Biochemist: The target is a DUF4890 domain-containing protein from Flavobacteriaceae: MKKLLFTLLLIGGMSISAHAQSDKIKEKAAEKTEELNAQIIAGDASLALSDEQKEQLSAIYTEMLTAMKKVRKNDGDQEEMKEARKEYNKRIFGEILTKEQRKARRAGKDE

The starting nanobody, numbered sequentially like the target, is: EVQLVESGGGVVQPGGSLRLSCAASGSIAGANFLAWYRQAPGKQRELVALINKRDTTYSADSVKGRFTISRVNAKDTVYLQMNSLRPEDTALYYCYMPLRVGGITFTYWGQGTLVTVSS

Computed backbone of the complex, before any changes:
Amino acid sequence: MKKLLFTLLLIGGMSISAHAQSDKIKEKAAEKTEELNAQIIAGDASLALSDEQKEQLSAIYTEMLTAMKKVRKNDGDQEEMKEARKEYNKRIFGEILTKEQRKARRAGKDE
Amino acid sequence: EVQLVESGGGVVQPGGSLRLSCAASGSIAGANFLAWYRQAPGKQRELVALINKRDTTYSADSVKGRFTISRVNAKDTVYLQMNSLRPEDTALYYCYMPLRVGGITFTYWGQGTLVTVSS
């Protein structure tokens, strides 16, 4: 009984753990998306992210976090981490957010 | 490092009220804004309410008129008054505080307090 439960937990844990690690990155990406939204809203509540923007941002953050995990695994320093984020930040702030949303975000961060 | 501890969650019938509290281990006066988020089973975490440094408040459309965020800086505490609760409000509720130090934003989340609305 105990042995069987441990075996089932380990097998399920390995499958759940691999899926849970992928789900953890996606959950963190959704958190970053909601944090970005809060920064925008704090500056101008009328400019909250649309559902479509949230979907796009969550996908981009998932890609970014995966890339950063790879850099960290290879003992990348702070400059390598910054470089890995650079192209994703260009997409986020240059393609997904509107000019007005970027202004609101800066106001929400600075105030 | 700041810790956020939420409390006040529980089981309540539809139409009921709850008041959530978020006690910070440090000053909340420096935060550019404070927020409550929630996460229902199988859904993404979503912003529920926000209060900025000037006490301007925001509530998501789904809770507008029913939920009110407030804060008392002297107590380092953020509140969420929840009225006219619905089953759809069932979720884990999180307090959120960004703190900007030297141009870097540090973010703090509580562990959450569970709200269950069921008849």

All structures and binding changes here are computed, not measured in the lab.

The binder's Phe33, in CDR1, rests against target Ala38, Gln39 and Ala42. In what direction, if any, would F33P move predicted binding?

Structural biologist: It stays about put. Proline keeps both alanines and loses Gln39, so an aromatic ring seems dispensable here. Binder Asn32 shifts its hydrogen bond from the target backbone at Lys109 to Gly108, and binder Arg100 loses its salt bridge to Asp110.

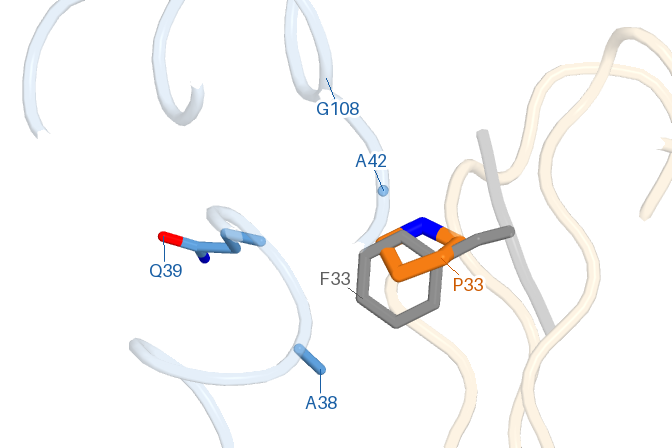
F33P near target Ala38, Gln39, Ala42 and Gly108, with the old side chain gray, the new one orange and target residues blue. These views use one predicted model apiece and draw its polar contacts as dashes; the description keeps to bonds found in a majority of the models.

Biochemist: N32I/F33D also replaces Asn32, which hydrogen-bonds to the backbone of target Lys109 and touches Glu111. Where does it stand against the reference, our best design so far?

Structural biologist: Far behind, with no reliably predicted complex. Isoleucine cannot make that side-chain hydrogen bond, and aspartate brings charge to a nonpolar patch. Either could be responsible.

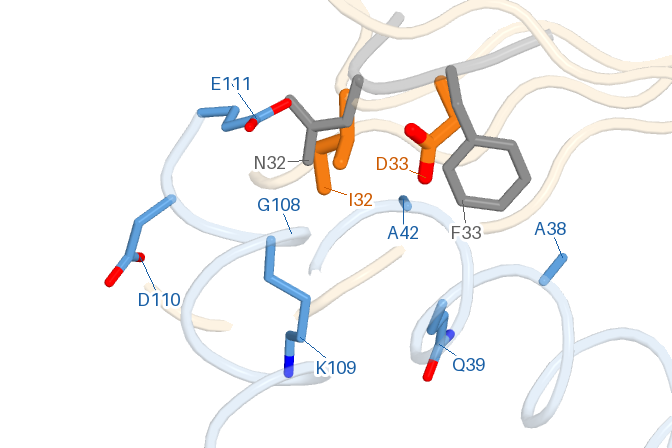
N32I/F33D near target Ala38, Gln39, Ala42 and Gly108 through Glu111.

Biochemist: Leu50, in CDR2, lies against target Ala38, Ile41 and Ala42. What is the net effect of L50K?

Structural biologist: A large predicted loss, and the binder's placement becomes uncertain. Burying a charge against this hydrophobic helix face is probably costly.

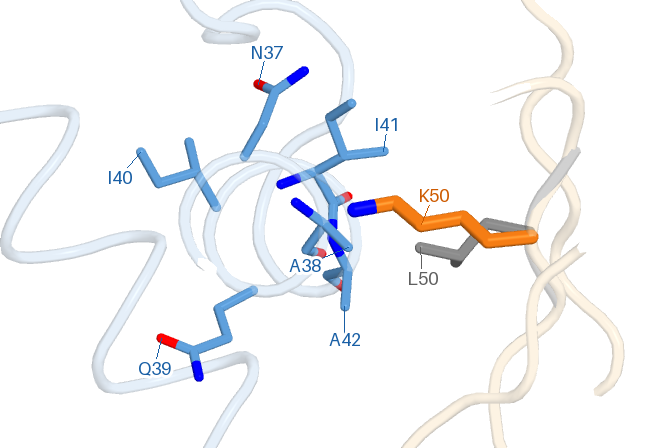
L50K laid onto the earlier design's pose, beside target Asn37 through Ala42.

Biochemist: Tyr58, also in CDR2, covers target Ile41 and Ala45. Which way would Y58G move binding?

Structural biologist: Sharply downward in the prediction, with no dependable docking. Glycine presumably leaves that nonpolar surface uncovered.

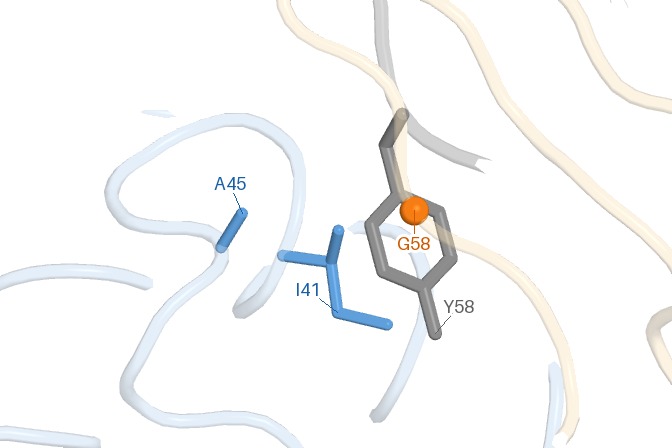
Y58G near target Ile41 and Ala45.

Biochemist: Where does F33Y stand, adding a hydroxyl to the ring beside target Ala38, Gln39 and Ala42?

Structural biologist: About level with the reference in predicted binding. Tyrosine touches the same residues, and its hydroxyl appears to add little.

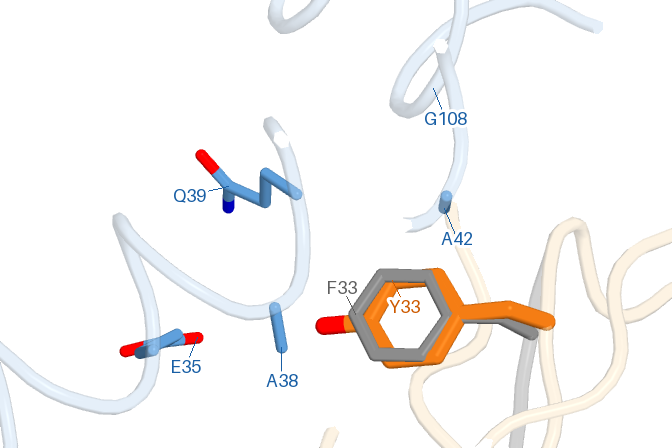
F33Y near target Glu35, Ala38, Gln39, Ala42 and Gly108.

Biochemist: L50F/Y96F changes the leucine on the helix face and Tyr96, at the base of CDR3, which touches target Glu35. What is the net effect?

Structural biologist: A large computed loss, without a trustworthy pose. Phenylalanine may be too bulky at 50, but this variant cannot separate the swaps.

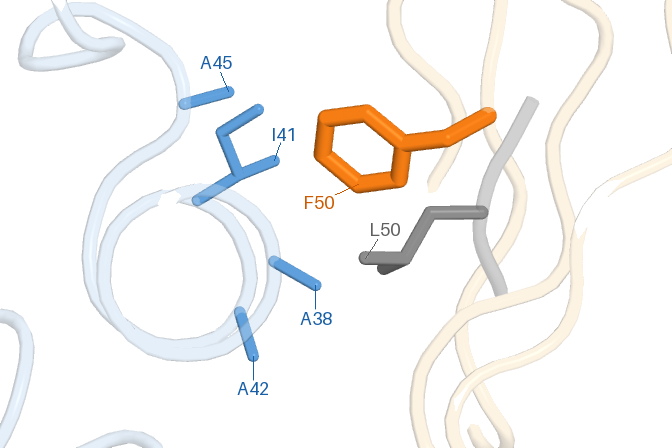
L50F near target Ala38, Ile41, Ala42 and Ala45.

Biochemist: Neither Thr56 in CDR2 nor Pro98 in CDR3 consistently touches the target. In what direction would T56S/P98W move binding?

Structural biologist: Strongly upward in the prediction, making this the reference. Trp98 reaches target Gln39 and Lys109, while Ser56 stays out of contact. Binder Asn32 gains a hydrogen bond to the Gly108 backbone, and Arg100 trades its Asp110 salt bridge for contact with Lys109. The broad indole plausibly bridges two target segments, though neither swap appears alone.

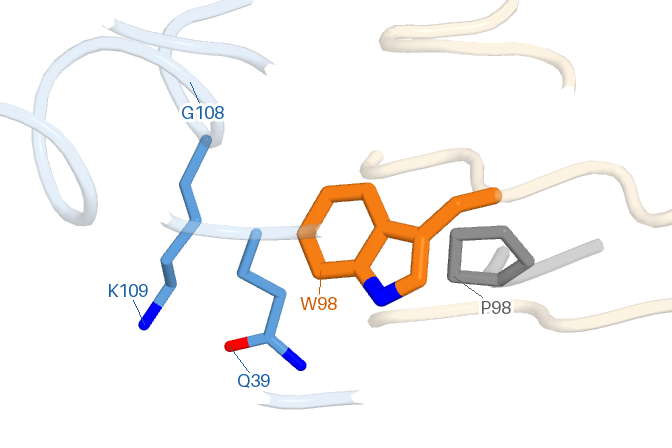
P98W near target Gln39, Gly108 and Lys109.

Biochemist: Phe33 still meets target Ala38, Gln39 and Ala42. Where does F33Y stand on this background?

Structural biologist: Ahead in predicted binding, so it becomes the reference. Tyr33 keeps only the alanines, binder Trp98 loses Gln39, and framework Tyr37 and Gln44 lose a hydrogen bond to target Glu34 and contact with Ala30, respectively. Those losses don't explain the gain, but the swap's value apparently depends on its surroundings.

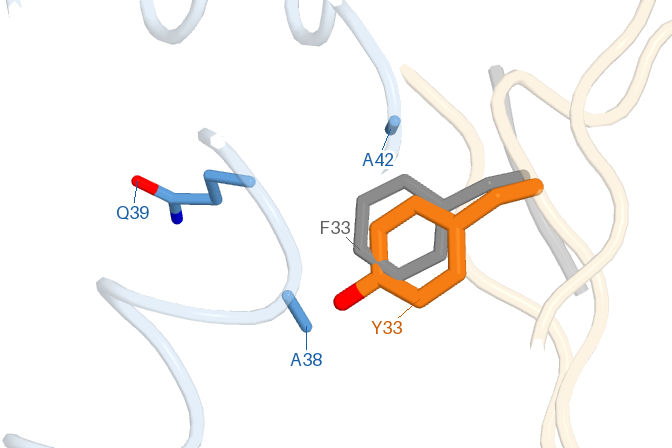
F33Y near target Ala38, Gln39 and Ala42.

Biochemist: Leu99, in CDR3, has no lasting target contact. What is the net effect of L99I?

Structural biologist: Essentially none is predicted, and leucine stays. Isoleucine likewise remains clear of the target, though binder Gln44 regains Ala30.

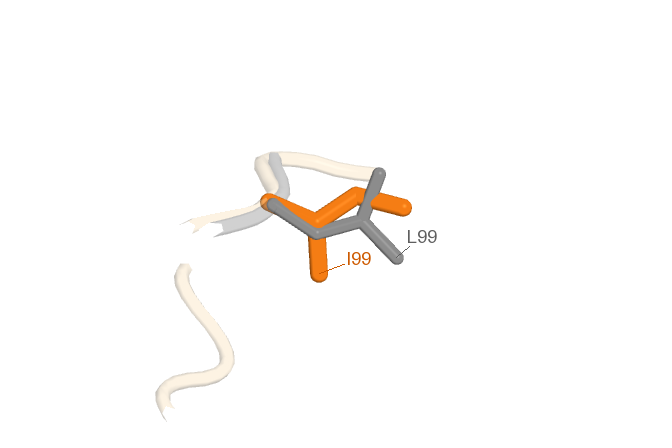
L99I, with no target residue near enough to draw.

Biochemist: Which way would L50F alone move binding, replacing the leucine against target Ala38, Ile41 and Ala42?

Structural biologist: Steeply downward, with no convincing modelled complex. This swap suffices for a large loss, suggesting that hydrophobicity is not enough and shape matters.

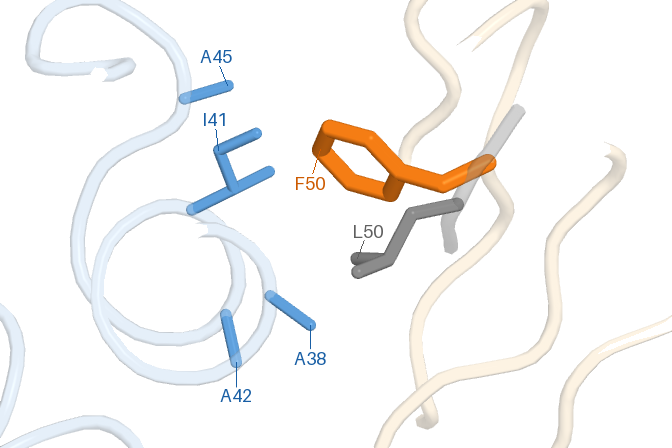
L50F near target Ala38, Ile41, Ala42 and Ala45.

Biochemist: Arg100, in CDR3, lies against target Lys109 despite their like charges. Where does R100D stand?

Structural biologist: Far behind in predicted binding. Aspartate only grazes Lys109. Arginine's reach probably matters more than matching that charge, and the target's nearby Asp110 and Glu111 may repel an acid.

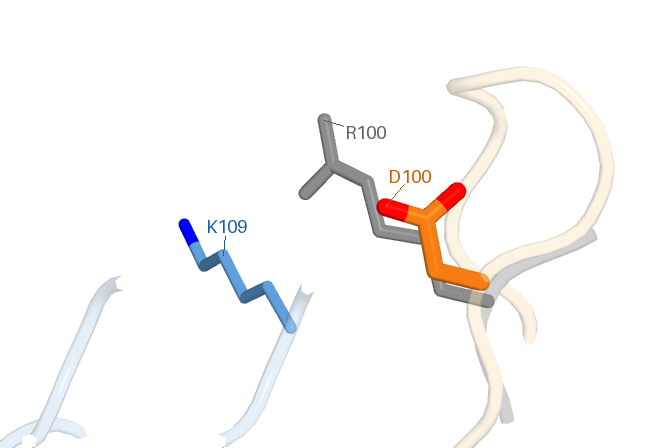
R100D near target Lys109.

Biochemist: Tyr58 now covers target Ile41, Ala45 and Ala48. What is the net effect of Y58F?

Structural biologist: No appreciable change is predicted, so tyrosine stays. Phenylalanine holds Ile41 and Ala45 but loses Ala48, suggesting that the ring does most of the work.

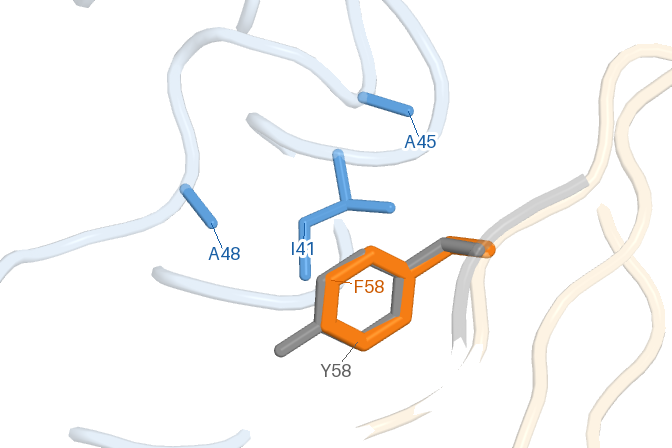
Y58F near target Ile41, Ala45 and Ala48.

Biochemist: In what direction would L50Y move binding, at the leucine facing target Ala38, Ile41 and Ala42?

Structural biologist: Far downward, and the predicted arrangement is unreliable. Like phenylalanine, tyrosine probably crowds a spot that leucine fits closely.

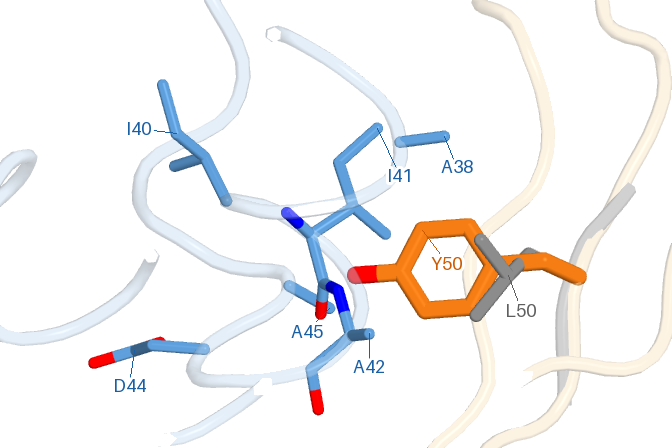
L50Y laid onto the earlier design's pose, near target Ala38, Ile41, Ala42 and their neighbors.

Biochemist: Where does Y58M stand, with a flexible chain replacing the ring over target Ile41, Ala45 and Ala48?

Structural biologist: Behind the reference in predicted binding. The binder docks differently, with Met58 touching target Ala45 and Ser46 and leaving Ile41. A flat ring may be what holds the earlier orientation.

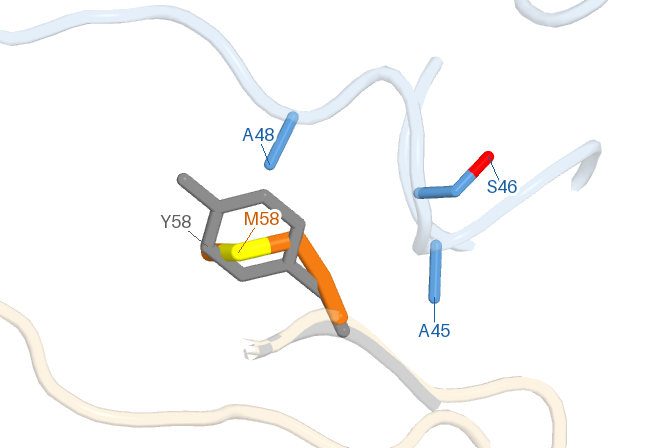
Y58M near target Ala45, Ser46 and Ala48, with the old binder laid onto the new pose.

Biochemist: N52L/Y58I replaces that same ring and CDR2's Asn52, which touches target Ala42 and hydrogen-bonds to its backbone. What is the net effect?

Structural biologist: A large predicted loss, with no settled placement. The hydrogen-bonding amide and the aromatic ring go together, so I can't apportion the effect.

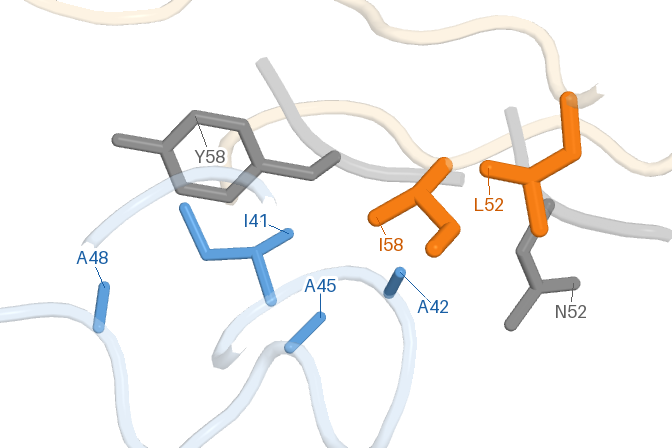
N52L/Y58I near target Ile41, Ala42, Ala45 and Ala48.

Biochemist: Tyr96 by now has no persistent target contact. Which way would Y96K move binding?

Structural biologist: Upward in the prediction, and it becomes the reference. Lys96 makes no regular contact either, but binder Tyr37 touches target Glu34, Trp98 regains Gln39, and Arg100 hydrogen-bonds to the Lys109 backbone. Longer-range attraction to target Glu35 might help, though no salt bridge appears.

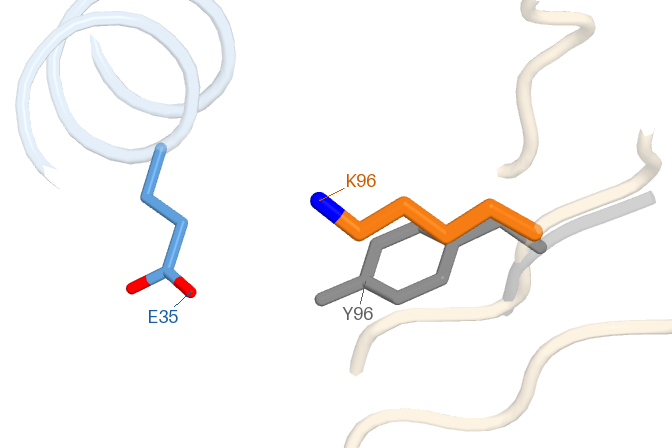
Y96K near target Glu35.

Biochemist: Which design is best overall?

Structural biologist: The one carrying F33Y/T56S/Y96K/P98W, with a confidently modelled interface and far better predicted binding than the start: EVQLVESGGGVVQPGGSLRLSCAASGSIAGANYLAWYRQAPGKQRELVALINKRDSTYSADSVKGRFTISRVNAKDTVYLQMNSLRPEDTALYYCKMWLRVGGITFTYWGQGTLVTVSS

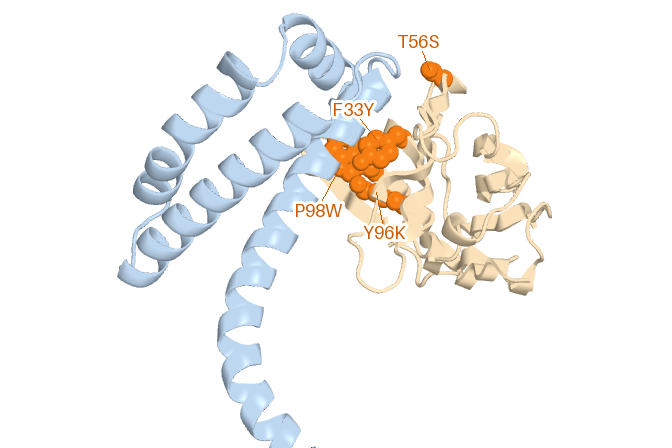
The final complex, target pale blue and binder pale orange, with side chains that differ from the start as orange spheres.

Biochemist: What does this target want from a binder?

Structural biologist: The predictions favor close nonpolar cover for the target's Ala38, Ile41, Ala42 and Ala45. On the binder, that means leucine at 50, an aromatic ring at 58 and, in the improved background, tyrosine at 33. They also favor a long arginine at 100 against target Lys109, lysine at 96, and tryptophan at 98 spanning Gln39 and Lys109, although its gain comes paired with Ser56.

Binder Asn32 hydrogen-bonds to the target backbone from Gly108 to Asp110, and Asn52 to that of Ala42. Both look worth keeping, though neither is changed alone. The backbone of binder Gly102 and Gly103 also bonds to target Glu111. The predictions argue against lysine or aromatic bulk at binder position 50, losing the ring at 58, and aspartate at 100.